The target was a putative transcriptional regulator from Methanolobus, or possibly one domain of it: MSYENVKILNALENETRLKMFKHINKEDMHISKVARILEISIPVASKHASILEDANLIERKIFGKTHVLSSKNKKLFKFAEESKEVITKDYQKIFNTVESLRRIASND

The starting design was a minibinder of 77 residues: NISLAEAAKPLLPIVEMFQSAVKDDDDVNDAIKSFLDEAAESLKEIIKKSDKQEIDEKEVKRFLKSLAKIFSRLLNN

Predicted complex (target, then binder):
Amino acid sequence: MSYENVKILNALENETRLKMFKHINKEDMHISKVARILEISIPVASKHASILEDANLIERKIFGKTHVLSSKNKKLFKFAEESKEVITKDYQKIFNTVESLRRIASND
Amino acid sequence: NISLAEAAKPLLPIVEMFQSAVKDDDDVNDAIKSFLDEAAESLKEIIKKSDKQEIDEKEVKRFLKSLAKIFSRLLNN
């Protein structure tokens, strides 16, 4: 897998960063608001945002001292939310496989 | 124990569903499109080659773990 796509895997593996990505994919969001929602400090939120930005998953718009986090992936996120019900109907096989893979990850 | 091909098989339809959703959407980031395309090709290679022992098992396990963690979190919460 290419270096740029490995960056995407690494950026999204962290639970806090994936939550940040999901919120930004719903709406553009001030970094202070993201930090409050995630219950982390603004400096920690800025570190997570920078990792997502380096992976080309979000962009940071700066208006003076204000940082707004934005994404061009909002349609994909809406599709993922709408597809949960369809996936859930066949989910048991997928869930069992995901759980087996999580066990493999735990044994590393 | 589940084989790497069996672990990859249910992930491929999910990736292909996302590929279809973004195919003609100019607003979706090129990085995401490229990621989905390469993930789909990687999963196809794993399914094709894992029964023939032609794969780097360490790198494949790492890739599958990462992808599974992402989808589990994305689809559940």

The site was mostly helical. Binder helix 1 lay against target L76, F79, I87 and I94, and the loop after it reached target N56 and N73. Helix 2 covered the target's N-terminus, while helix 3 spanned target L9, E13 and L18 on one side and Y91, V98 and L101 on the other. All structures and outcomes here were computed, and none was measured experimentally.

The first trial made the replacement K65A in binder helix 3, and the design ranked worse. The lysine had rested against target A105, which a lone methyl group may be too short to reach. The variant could not be placed reliably on the target, so the starting sequence remained the working design.

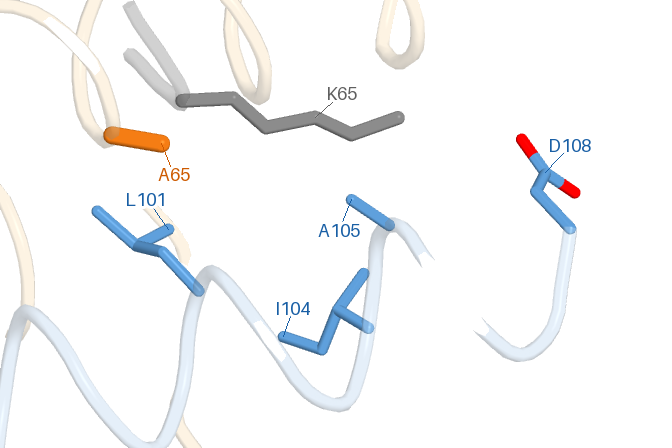
Binder K65A is shown with the old side chain in gray, the new one in orange, and target L101, I104, A105 and D108 in blue. The close-ups each come from a single predicted structure, whose polar contacts are dashed; the text counts only contacts that most of the models share.

Trial 2 paired S34N in helix 2 with S72F in helix 3, and computed binding went up. Binder position 34 only grazed target N5 with either side chain. Binder S72 had scarcely reached target V98, whereas F72 packed against target F95. Added aromatic packing was the likelier cause, though neither replacement was tested alone. Both were kept.

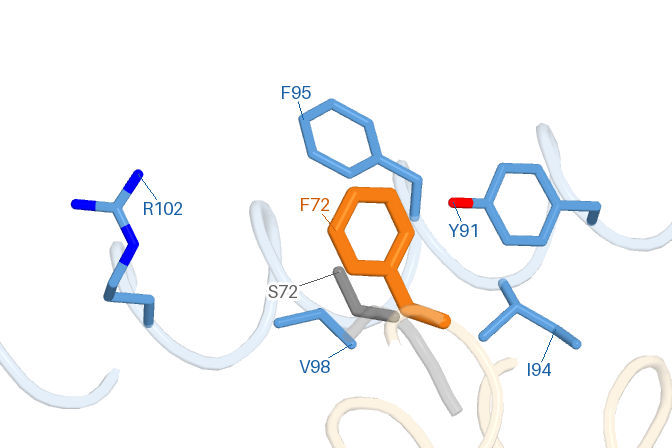
Binder S72F is shown with target Y91, I94, F95, V98 and R102.

In trial 3, L11I and A21I in helix 1 and L75I in helix 3 made a far poorer predicted binder. Binder L11 had brushed target I94, A21 had sat on target F79, and L75 had fitted among target A80, I87 and Y91. No dependable pose emerged. Isoleucine branches next to the backbone, so it may have fitted badly despite being hydrophobic.

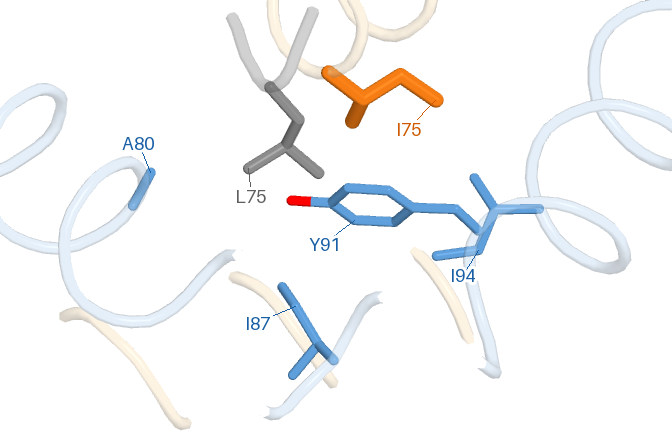
Binder L75I is shown with target A80, I87, Y91 and I94.

Trial 4 combined N29D, F72A and N77Q, and the modelled interface deteriorated. In the loop, binder N29 had hydrogen-bonded to the backbone of target N56 and K72, and D29 lost both bonds. Binder A72 gave up the packing on target F95, while the terminal Q77 gained a backbone hydrogen bond to target K84. The losses apparently outweighed that gain.

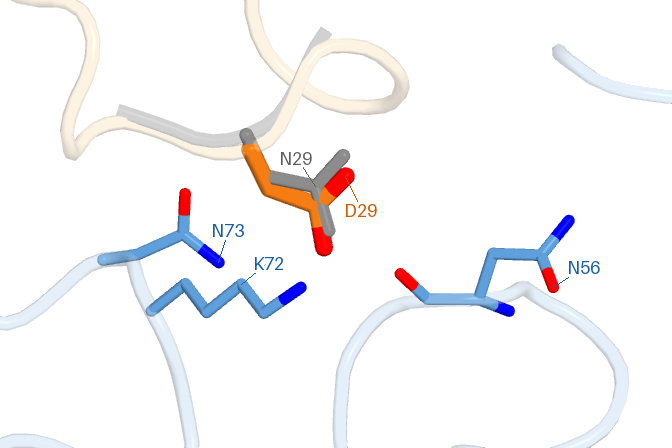
Binder N29D is shown with target N56, K72 and N73.

E38L in helix 2, alone in trial 5, was predicted to be strongly deleterious. The glutamate had lain against target M1, S2 and N5, hydrogen-bonding to the last two. The variant's placement was uncertain, but a leucine side chain cannot make those bonds and presumably offered too little packing in return.

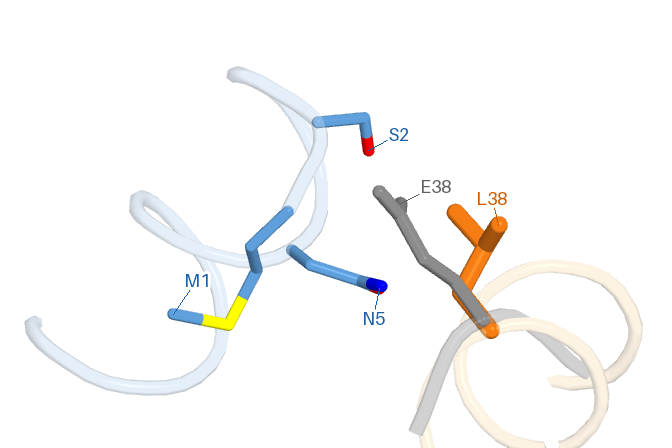
Binder E38L is shown with target M1, S2 and N5.

With A39Y and L75A in trial 6, computed binding went down sharply, and no convincing complex formed. Binder A39 had only skimmed target M1, and a tyrosine might have been crowded there. Shortening binder L75 probably removed its packing among target A80, I87 and Y91. Either replacement could have been responsible.

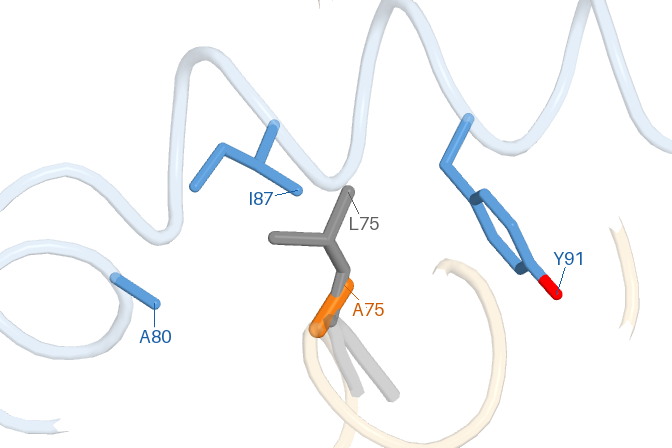
Binder L75A is shown with target A80, I87 and Y91.

Trial 7 introduced M17H, S66K and N77Q, and the design ranked better. In helix 1, binder M17 had packed against target F79 and I87, while H17 hydrogen-bonded to target S83. Binder K66 stayed against target L9 and E13 but exchanged the serine's hydrogen bond to E13 for one to N10. Binder Q77 made only glancing contacts, and binder D27 gained a salt bridge with target K75. The new polar pairings may have helped collectively, and all three replacements entered the working design.

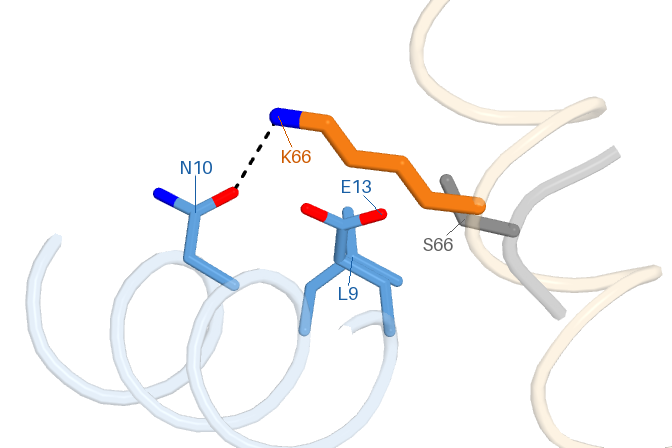
Binder S66K is shown with target L9, N10 and E13.

D25R, A39G and L74R followed in trial 8, and the modelled interface deteriorated greatly. Binder D25 had formed a salt bridge with target K75, which arginine would be expected to repel, and binder L74 had made a nonpolar contact with target F77. Glycine could also have loosened helix 2. Without a trustworthy pose, these explanations remained conjectures.

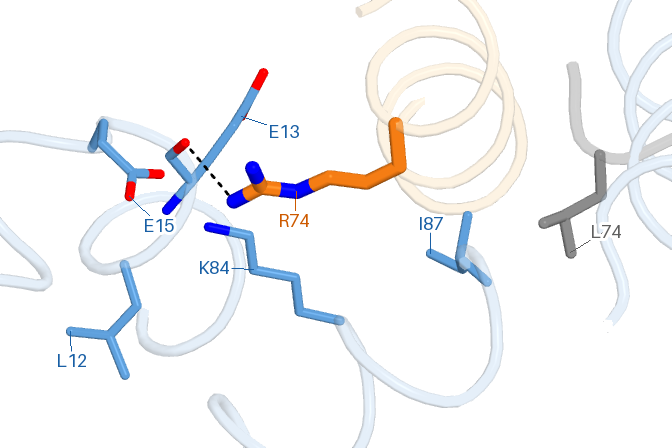
Binder L74R is shown with target L12, E13, E15, K84 and I87, with the old binder laid onto the new pose.

Trial 9 made V22L and L74M, which together were predicted to be beneficial. Binder V22 had packed against target F79, whereas L22 only brushed target L76. Binder M74 kept the leucine's contact with target F77 and also reached L18 and L76, suggesting that a long, flexible, uncharged side chain suited this patch. Binder H17 and F18 also settled onto target F79. Both replacements were carried forward.

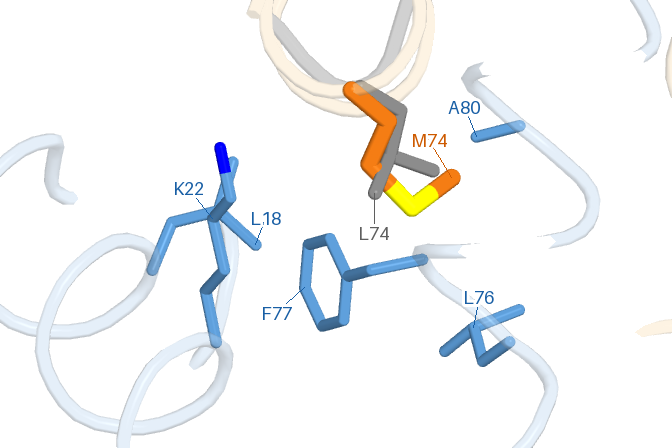
Binder L74M is shown with target L18, K22, L76, F77 and A80.

The variant with F35T and F63M, trial 10, ranked far worse. Binder F35 in helix 2 had covered target M1, N5, I8 and L9, and binder F63 had touched target M1. No reliable arrangement was found without the two rings. Threonine was probably too small and polar to cover that surface, although its effect was not isolated.

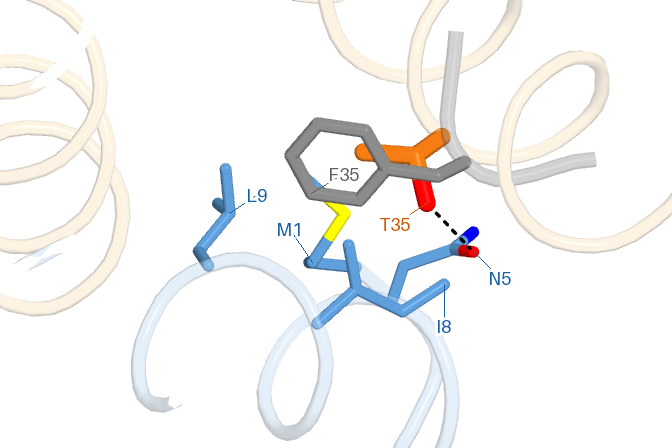
Binder F35T is shown with target M1, N5, I8 and L9.

Trial 11 placed F63I and R73N in helix 3, and computed binding fell steeply. Binder F63 had met target M1, while R73 had stretched along target E15 and L18 and hydrogen-bonded to the backbone of E13. The new contacts could not be established. Asparagine can donate hydrogen bonds too, but it likely lacked the reach.

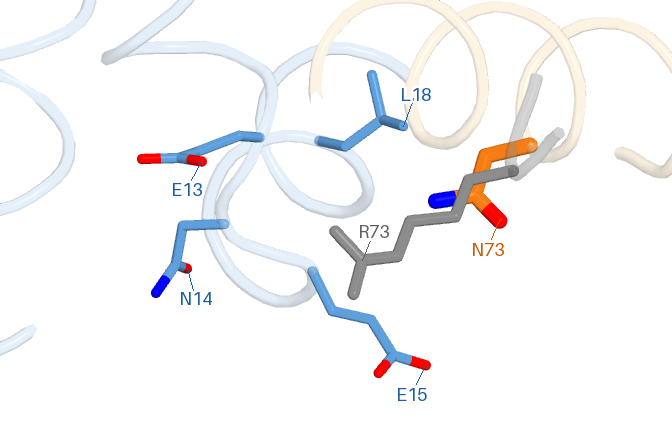
Binder R73N is shown with target E13, N14, E15 and L18.

In trial 12, I32Q and A68E gave a much poorer predicted binder with no well-defined pose. Binder I32 had nestled against target F21 and L57, and binder A68 against target V98 and L101. Both patches were hydrophobic, so burying an amide or a carboxylate there would plausibly strip away its water without supplying a polar partner.

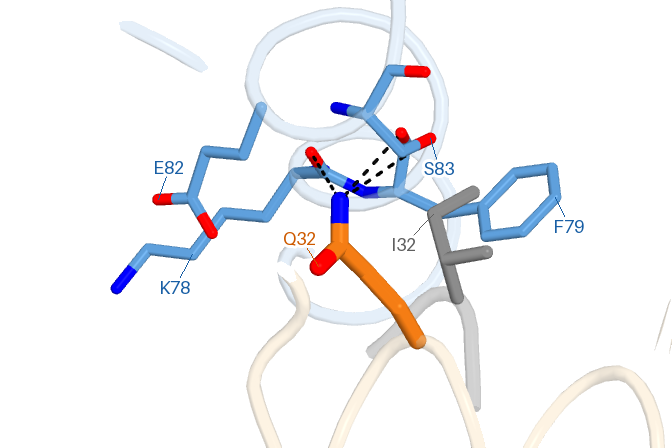
Binder I32Q is shown with target K78, F79, E82 and S83, with the old binder laid onto the new pose.

Trial 13 brought together F63W, I70M and R73Y, and the set was predicted to be deleterious. Binder W63 added target L9 to its contact with M1, while binder M70 kept target L9 and L12 but lost E13. Binder Y73 lay along target E13, N14, E15 and L18 without the arginine's hydrogen bond to the backbone. Broader aromatic packing seemingly did not repay what was lost.

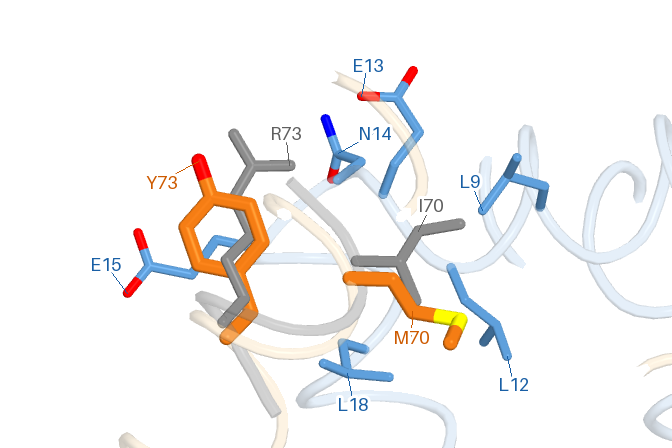
Binder R73Y and I70M are shown with target L9, L12, E13, N14, E15 and L18.

After E38Q, K66R and F72Y in trial 14, the design ranked worse. Binder Q38 still hydrogen-bonded to target S2 and N5, but lost the bond to the S2 backbone and the packing on M1 and S2. Binder R66 added a salt bridge with target E13. Binder Y72 held no steady contact where F72 had met target F95 and V98, perhaps because its hydroxyl was unwelcome among nonpolar neighbours.

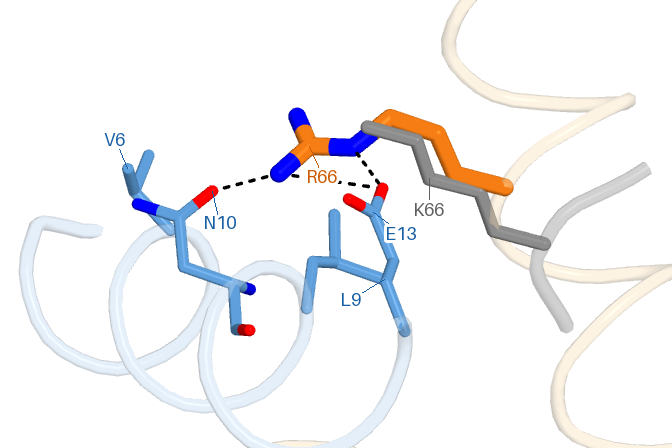
Binder K66R is shown with target V6, L9, N10 and E13.

Trial 15 tested E38P with K65N, and the modelled interface deteriorated severely, leaving no credible placement. Proline could not supply the glutamate's hydrogen bonds to target S2 and N5, and it may have distorted helix 2. Asparagine lacked the charge with which binder K65 had paired with target D108.

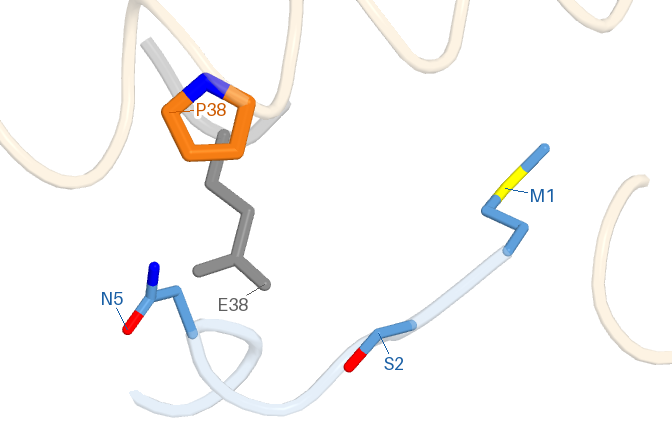
Binder E38P is shown with target M1, S2 and N5.

P10A and I14L in helix 1, trial 16, were predicted to be about neutral. Binder A10 only grazed target T97, where the proline had packed, while L14 preserved the isoleucine's contact with target I94. Retaining that hydrophobic contact may explain the tolerance. The working design stayed unchanged.

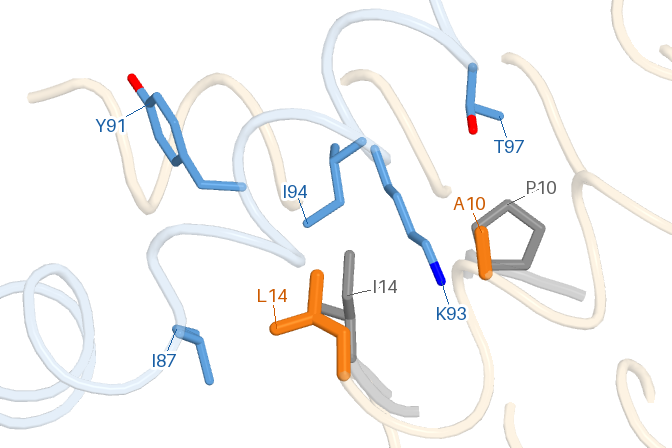
Binder I14L and P10A are shown with target I87, Y91, K93, I94 and T97.

Trial 17 made the single loop replacement V28H, and computed binding went down. The valine had only brushed target K72, N73 and K75, and the histidine found no lasting partner. However, binder D27 and N29 lost hydrogen bonds to the backbone of target K74 and N56, respectively. A residue with little contact of its own thus seemed to matter by shaping the loop.

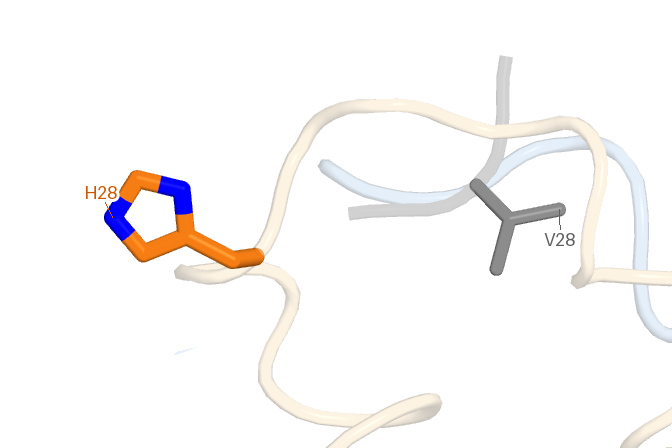
Binder V28H is shown with the old binder laid onto the new pose and no target residue near enough to draw.

Trial 18 made the neighbouring replacement N29S, and the modelled interface improved. The serine gave up hydrogen bonds to target N56 and K72, kept the backbone bond to target N73, and added a side-chain bond to it. Binder D27 gained a backbone pairing with target K75, and binder I14 reached target I87 and D90. A small, neutral hydroxyl side chain may have seated the loop better than asparagine or aspartate. N29S was kept.

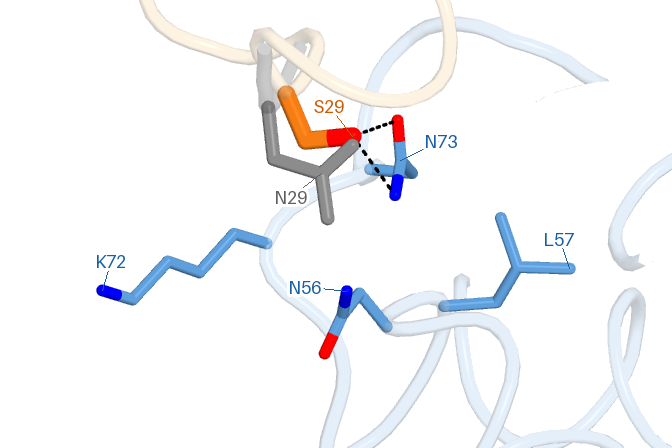
Binder N29S is shown with target N56, L57, K72 and N73.

In trial 19, I2T, A21G and E38W produced a better predicted binder. Binder T2 and G21 retained only faint contact with target S100 and F79, respectively. Binder W38 abandoned the glutamate's hydrogen bonds and lay across target N5, V6 and L9, while binder F35 gained a backbone hydrogen bond to target N5. The broad ring may have supplied the compensating packing that leucine could not, though E38W was not tested alone. All three were retained.

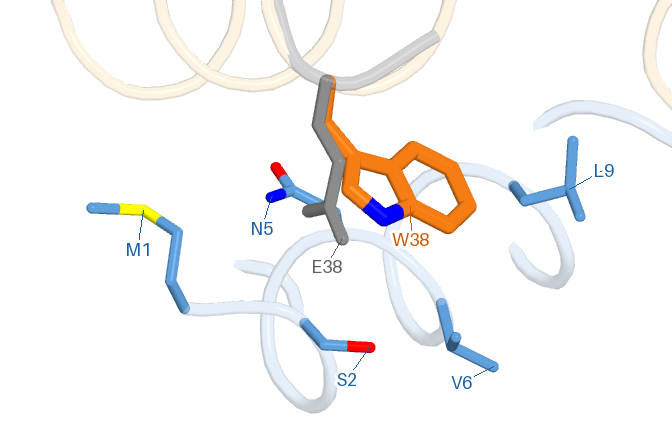
Binder E38W is shown with target M1, S2, N5, V6 and L9.

That working design was the best overall and ranked far better than the start, with a confidently predicted interface. It carried I2T, M17H, A21G, V22L, N29S, S34N, E38W, S66K, S72F, L74M and N77Q: NTSLAEAAKPLLPIVEHFQSGLKDDDDVSDAIKNFLDWAAESLKEIIKKSDKQEIDEKEVKRFLKKLAKIFFRMLNQ

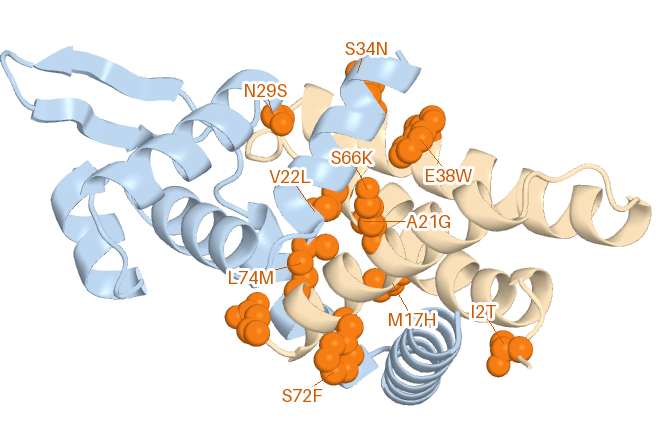
The whole final complex is shown with the target in pale blue, the binder in pale orange, and side chains that differ from the start as orange spheres.

Against this target, the predictions favored well-fitted hydrophobic side chains on all three binder helices. Binder I14 and F18 covered target I94 and F79, binder I32 met target F21 and L57, and binder F35 and W38 lay around target L9. On helix 3, the preferred combination was phenylalanine at 72 against target F95, methionine at 74 against target L18 and F77, and leucine at 75 against target I87 and Y91. Most of these preferences were inferred from contacts and grouped replacements.

Around that core, the predictions favored polar groups able to reach a partner: binder H17 to target S83, binder S29 to target N73, binder K66 to target N10, and binder R73 to the backbone of target E13. They also favored keeping binder K65 and V28, and position 38 appeared to need either glutamate's hydrogen bonds or a broad ring, with leucine a poor substitute. The grouped trials argued, less directly, against polar or charged residues at binder 32, 68 and 74, smaller side chains at 35, 72, 73 and 75, charge reversal at 25, and proline within helix 2.